Researcher: An arginine stands out at this site, sharing a helix with an exposed alanine and leucine. The target is a helix-turn-helix domain protein from Microbacterium: MTEAKPGEPVLNKDLLTPDRVVALIPGLKLKLLAEWRYKKTGPRYYKVGRIILYPFDDLEVWFEGLERGGDPDD

The starting design is a 93-residue minibinder: SNSPYYEDYKYYEKLAEAQGGNDSPEDIALLKRKAKKMADKLIKEKGKNITMREILRVMNRIYNEAIKLEISYKTARIVADKVRKALMAAKAQ

Modeller: That is target Arg20. All the structures and binding effects here come from computation, not measurement.

Researcher: In the binder, Tyr5 rests on target Arg37 and Tyr38, Asn64 hydrogen-bonds to target Asp14 and Arg20, and Ala80 makes no lasting contact. Do Tyr5Met, Asn64Ser and Ala80Ile bring about stronger binding?

Modeller: Yes, stronger binding is predicted, and this becomes the parent sequence. Met5 lies along target Ala34, Glu35 and Tyr38, Ser64 keeps the bond to target Arg20, and Ile80 grazes target Ala23 and Leu24. Binder Asn60, Tyr63 and Tyr73 also gain contacts, suggesting a closer overall fit, though no single mutation can take the credit.

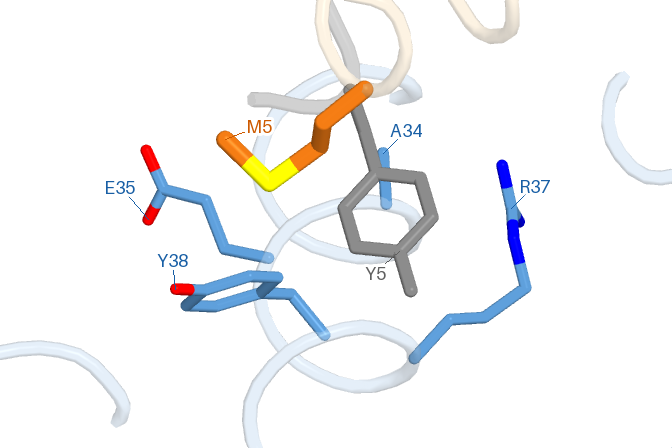
Tyr5Met, with the old side chain gray, the new one orange, and target Ala34, Glu35, Arg37 and Tyr38 blue. In every panel, a dashed line is a polar contact in that particular model; the text follows the consensus of the predictions, so the two can differ.

Researcher: Met5Tyr and Ser64Asn reverse two of those mutations, and Met52Glu replaces a side chain touching target Phe63. If these were the only differences, would binding remain the same?

Modeller: No, it would be expected to decrease, so the parent sequence stays. Tyr5 and Glu52 keep their predecessors' partners. Asn64 regains target Asp14, but binder Asn60's backbone loses its hydrogen bond to target Arg20. That loss, or a charge against an aromatic ring, may be responsible.

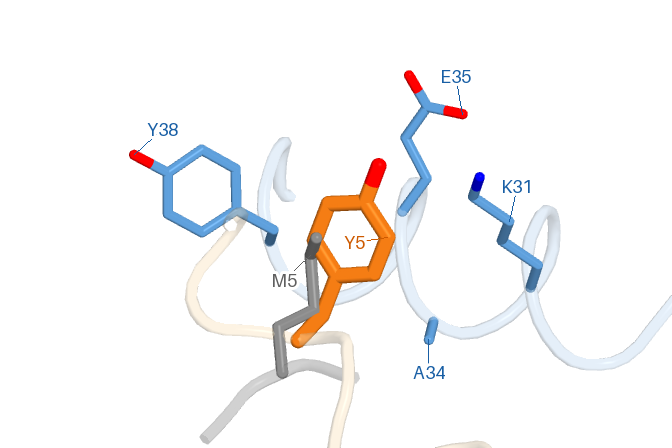
Met5Tyr beside target Lys31, Ala34, Glu35 and Tyr38.

Researcher: Binder Gln19 brushes target Asp19, Leu56 nestles among target Leu24, Phe56, Leu59, Glu60 and Phe63, and Asn60 bonds to target Arg20 while touching its Leu24 and Phe56. Is the Gln19His, Leu56Lys, Asn60Thr candidate a tighter or looser binder?

Modeller: Far looser by prediction, with no reliable bound arrangement, and it is dropped. Burying lysine's charge in a largely hydrophobic pocket is a plausible cause, and threonine may not reproduce asparagine's bonds.

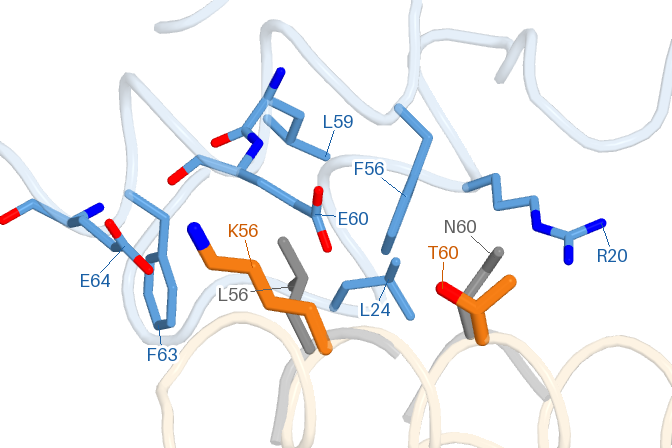
Leu56Lys and Asn60Thr overlaid on the earlier pose, near target Arg20, Leu24, Phe56 and Phe63.

Researcher: Binder Met59 touches target Leu24, Arg84 touches target Pro26, and Asp81 has no regular partner. Tell me whether Met59Leu, Asp81Ala and Arg84Ser together gain or lose affinity.

Modeller: They gain predicted affinity, giving the new parent sequence. Leu59 stays on target Leu24, while Ala81 and Ser84 both meet target Pro26. Small, uncharged side chains probably suit the nonpolar proline ring, although the leucine may also contribute.

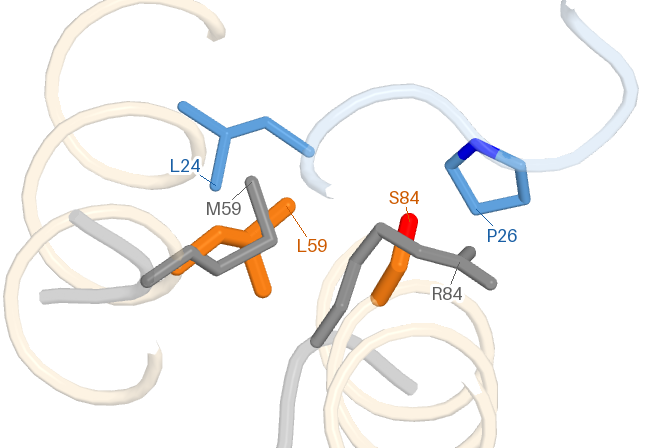
Met59Leu and Arg84Ser with target Leu24 and Pro26.

Researcher: Binder Tyr12 contacts target Thr17, Pro18, Asp19 and Leu30 and bonds to the backbone of target Ile52. Arg53 touches target Glu60 and pairs with its Glu64, while Tyr63 covers target Arg20, Ala23 and Leu24. Do Tyr12Phe, Arg53Val and Tyr63Ala strengthen binding?

Modeller: No, modelled binding weakens greatly, and no dependable complex emerges. The candidate removes a hydrogen-bonding hydroxyl, a salt-bridging charge and a broad ring at once, and any of them could matter.

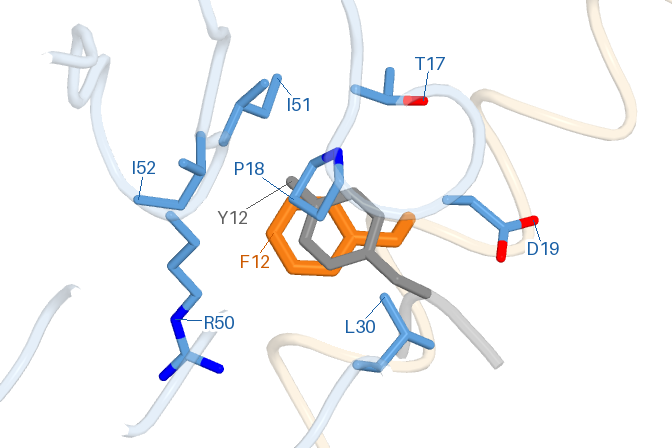
Tyr12Phe near target Thr17, Pro18, Asp19, Leu30 and Ile52.

Researcher: Binder Tyr9 leans on target Leu30 and Lys31, Ile55 skims target Phe63, and Tyr63 sits as before. With only Tyr9Trp, Ile55Tyr and Tyr63Glu, would binding match that of the parent sequence?

Modeller: No, it is predicted to fall sharply. The binder's placement is too uncertain to read contacts from, but the larger rings may crowd the interface, and glutamate would cover a nonpolar patch poorly.

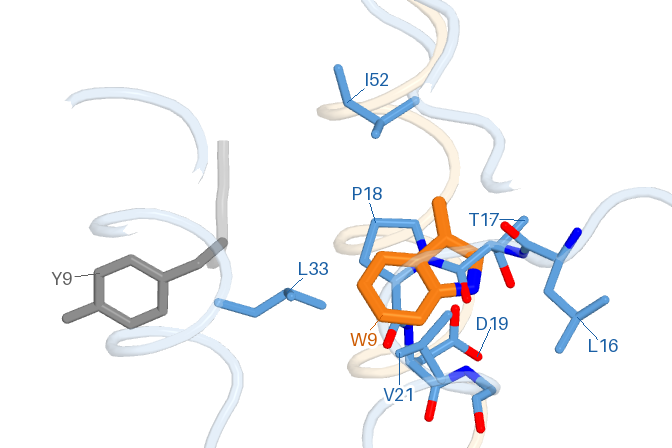
Tyr9Trp superimposed on the earlier pose, with target Thr17, Pro18, Leu33 and Ile52.

Researcher: Binder Met5 now touches target Ala34 and Tyr38, and Tyr6 touches target Lys31. Tyr73 lies against target Asp19 and Ala23, bonding to the aspartate's backbone. Is binding tighter or looser with Met5Gly, Tyr6Phe and Tyr73Gln?

Modeller: Looser, as computed, even though Phe6 adds contact with target Glu35 and Gln73 adds a bond to target Asp19. Gly5 only skims target Ala34 and Arg37, so lost bulk at position 5 or 73 may outweigh those additions.

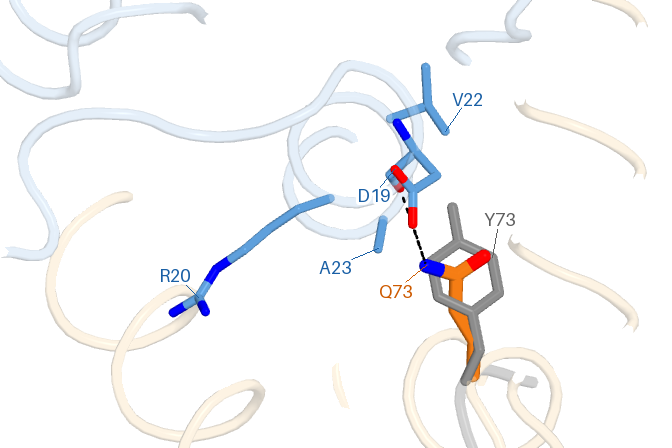
Tyr73Gln beside target Asp19, Arg20, Val22 and Ala23.

Researcher: Binder Asp8 forms a salt bridge with target Arg37, near Met5's patch, and Arg57 forms one with target Glu60 while lying on its Phe56. Does the Met5Asn, Asp8Leu, Arg57Val candidate gain or lose affinity?

Modeller: It loses much of its predicted affinity and has no trustworthy docked position. Neither leucine nor valine can pair with a charge, so the missing salt bridges are reasonable suspects.

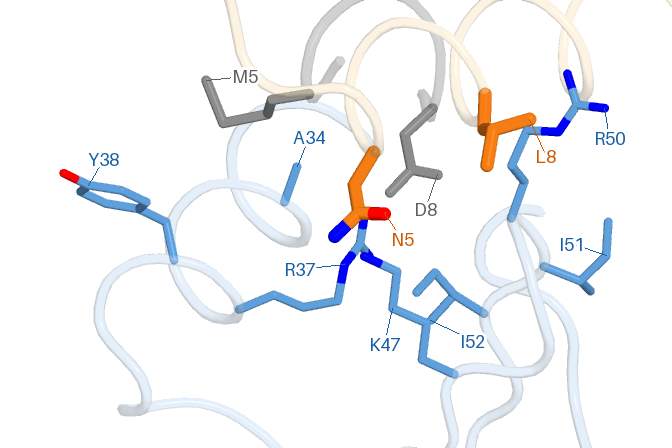
Met5Asn and Asp8Leu near target Ala34, Arg37 and Tyr38.

Researcher: Binder Arg77 touches target Ala23 and bonds to the backbone of target Leu28, Ile78 has no stable contact, and Met5 remains on target Ala34 and Tyr38. Do Met5Tyr, Arg77Lys and Ile78Lys bring stronger binding?

Modeller: No, computed binding roughly matches the parent sequence, which is kept. Tyr5 moves to target Arg37, Lys77 keeps target Ala23 without the backbone bond, and Lys78 stays unengaged. That bond seems dispensable, unless the mutations offset one another.

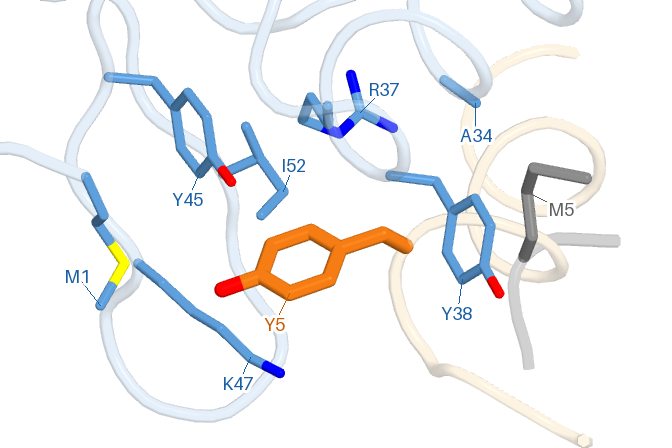
Met5Tyr with target Ala34, Arg37 and Tyr38.

Researcher: Binder Leu59 and Ile80 both rest on target Leu24, and Ser64 bonds to target Arg20. If Leu59Met, Ser64Asn and Ile80Ala restored the starting residues, would binding stay the same?

Modeller: No, a large decrease is predicted. Met59 and Asn64 keep those partners, but Ala80 loses contact. Binder Asn60 gains a bond to target Asp14 while giving up target Leu24 and its own backbone bond to target Arg20. Thinner coverage of the target leucine is a likely cost.

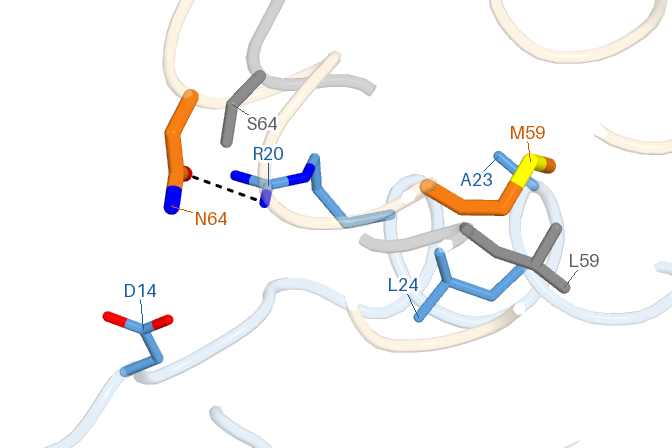
Ser64Asn and Leu59Met near target Asp14, Arg20, Ala23 and Leu24.

Researcher: Binder Asp8 pairs with target Arg37, Leu15 has no consistent partner, and Leu56 fills the hydrophobic pocket. Relative to the parent sequence, is the Asp8Phe, Leu15Asn, Leu56Gln candidate tighter or looser?

Modeller: Much looser in the prediction, and it sits differently. Neither Phe8 nor Asn15 holds the target, and Gln56 retains only target Phe56. Losing the salt bridge while making the pocket residue polar probably unseats the binder.

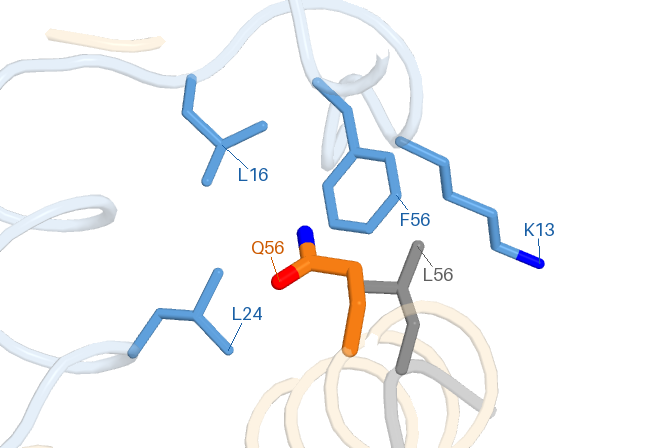
Leu56Gln, with the old binder overlaid on the new pose, near target Lys13, Leu16, Leu24 and Phe56.

Researcher: Binder Asp8, Asn60 and Arg77 make polar links to target Arg37, Arg20 and Leu28, respectively. Tell me whether affinity rises or falls with Asp8Trp, Asn60Val and Arg77Met.

Modeller: Predicted affinity falls steeply, leaving no credible binding mode. These side chains cannot recreate those links. Since Lys77 seemed to manage without its bond, positions 8 and 60 are the likelier causes.

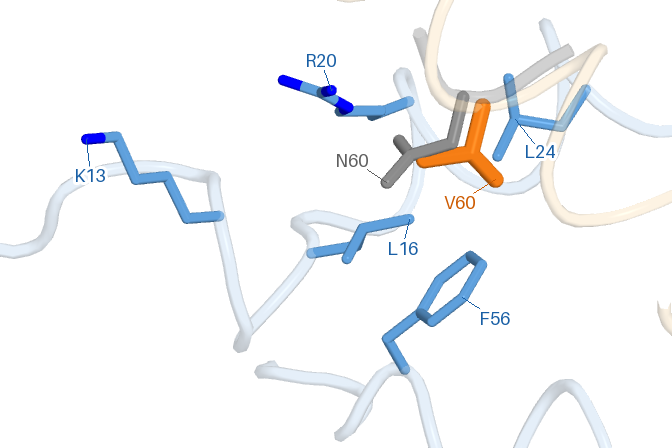
Asn60Val placed on the earlier pose, beside target Arg20, Leu24 and Phe56.

Researcher: Binder Glu13 touches target Leu30, Gln19 grazes target Asp19, and Asn60 sits between target Arg20, Leu24 and Phe56. Do Glu13Met, Gln19Met and Asn60Trp make binding stronger?

Modeller: No, it is expected to be far weaker, and the bound geometry is unresolved. Tryptophan may be too large for asparagine's space, though its effect is not isolated.

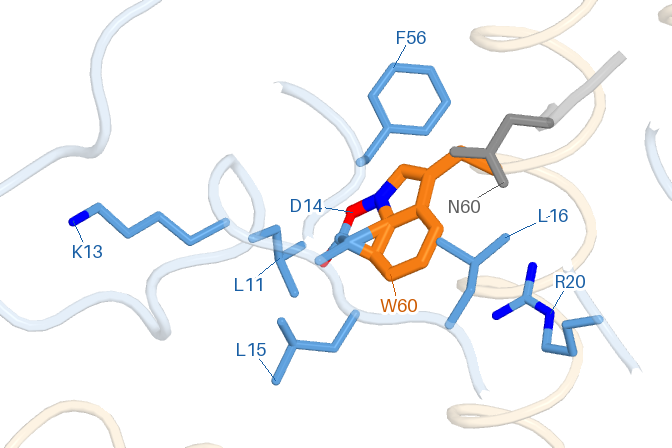
Asn60Trp among target Asp14, Leu16, Arg20 and Phe56.

Researcher: Binder Met5 meets target Ala34 and Tyr38, Leu56 occupies the pocket, and Tyr73 holds target Asp19 and Ala23. Would Met5Leu, Leu56Ile and Tyr73Val leave binding unchanged?

Modeller: No, modelled binding drops greatly. Leu5 preserves its patch, but Ile56 loses target Leu24 and Glu60, and Val73 disengages. Isoleucine branches closer to the backbone than leucine, so the pocket may depend on shape as well as hydrophobicity, while valine appears too short.

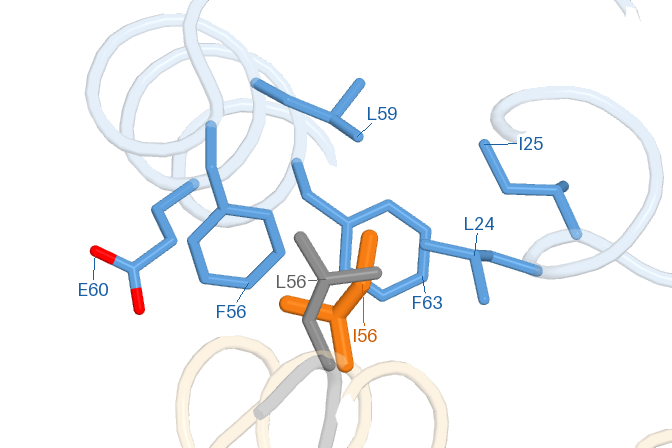
Leu56Ile among target Leu24, Phe56, Leu59, Glu60 and Phe63.

Researcher: Binder Ser64, Tyr73 and Ile80 engage target Arg20, Asp19 and Leu24, respectively. Is the Ser64Asn, Tyr73Gln, Ile80Leu candidate tighter or looser?

Modeller: Far looser, as predicted. Those pairings survive, but Gln73 misses target Ala23 and the backbone of target Asp19. Binder Asn60 also loses its backbone bond, as it does whenever Asn64 is restored. These modest changes do not fully explain so large a drop.

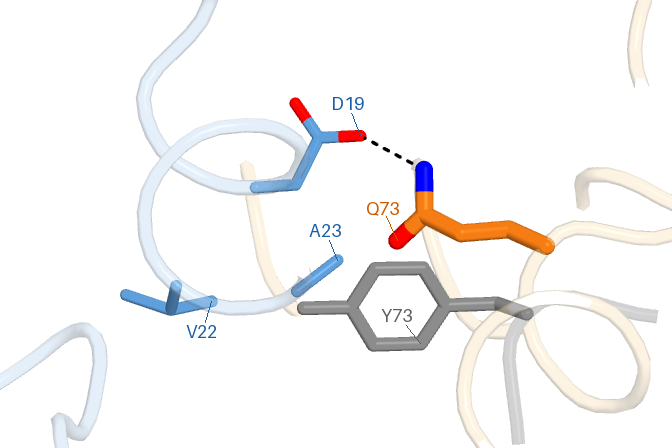
Tyr73Gln with target Asp19, Val22 and Ala23.

Researcher: Binder Met52 lies on target Phe63, Glu64 and Glu67, beside Leu56's pocket, and Tyr63 spans target Arg20, Ala23 and Leu24. Do Met52Asn, Leu56Trp and Tyr63Asp gain or lose affinity?

Modeller: They lose a great deal of computed affinity. Asn52 bonds to target Glu64, Trp56 occupies the pocket, and Asp63 forms a salt bridge with target Arg20, but binder Arg57 loses target Glu60. The new polar links apparently cannot repay the lost nonpolar coverage, and tryptophan may displace its neighbours.

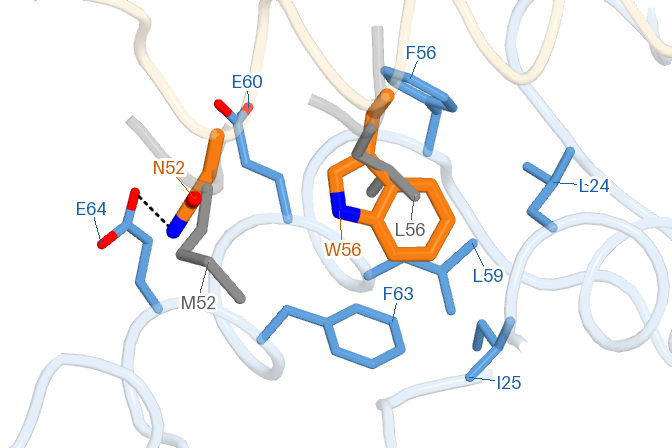
Leu56Trp and Met52Asn near target Leu24, Phe56, Phe63 and Glu64.

Researcher: Binder Ala16 brushes target Asp19, Lys91 pairs with target Glu67, and Tyr63 covers the same helix patch. Do Ala16Ile, Tyr63Val and Lys91Glu bring stronger binding than the parent sequence?

Modeller: No, much weaker binding is predicted. Ile16 reaches target Asp19 and Leu30, but Val63 keeps only target Arg20, and Glu91 loses contact. Uncovering target Ala23 and Leu24 probably hurts, as may repulsion between the glutamates.

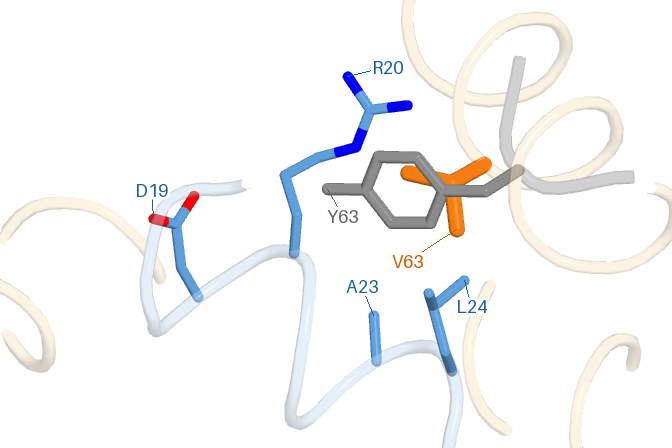
Tyr63Val beside target Asp19, Arg20, Ala23 and Leu24.

Researcher: Which design is best overall?

Modeller: The one carrying Tyr5Met, Met59Leu, Asn64Ser, Ala80Ile, Asp81Ala and Arg84Ser. Its interface is modelled with confidence, and its predicted binding is far better than the starting design's: SNSPMYEDYKYYEKLAEAQGGNDSPEDIALLKRKAKKMADKLIKEKGKNITMREILRVLNRIYSEAIKLEISYKTARIVIAKVSKALMAAKAQ

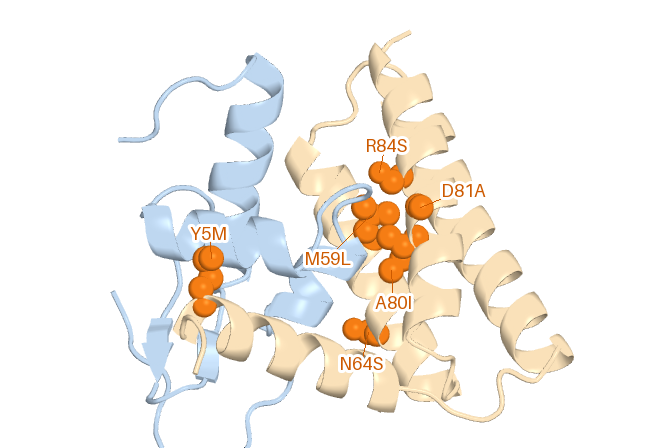
The whole final complex, with the target pale blue, the binder pale orange and side chains that differ from the start as orange spheres.

Researcher: What does this target want from a binder?

Modeller: The predictions favor a hydrophobic centre, with binder Leu56 in the pocket by target Phe56 and Phe63, Met52 alongside, and binder Leu59, Tyr63 and Ile80 around target Leu24. They favor compact hydrogen-bonding residues, Asn60 and Ser64, at target Arg20, and small ones, Ala81 and Ser84, at target Pro26. Farther out, binder Tyr12 and Tyr73 bond to the target's backbone, Asp8 meets target Arg37, and Arg53, Arg57 and Lys91 complement the target's glutamates.

Candidates fare poorly in prediction when they change Leu56's polarity or shape, remove the ring at binder position 63 or 73, replace Asn60, restore Asn64 or break the salt bridges. Because the mutations always come in groups, each of these preferences remains an inference.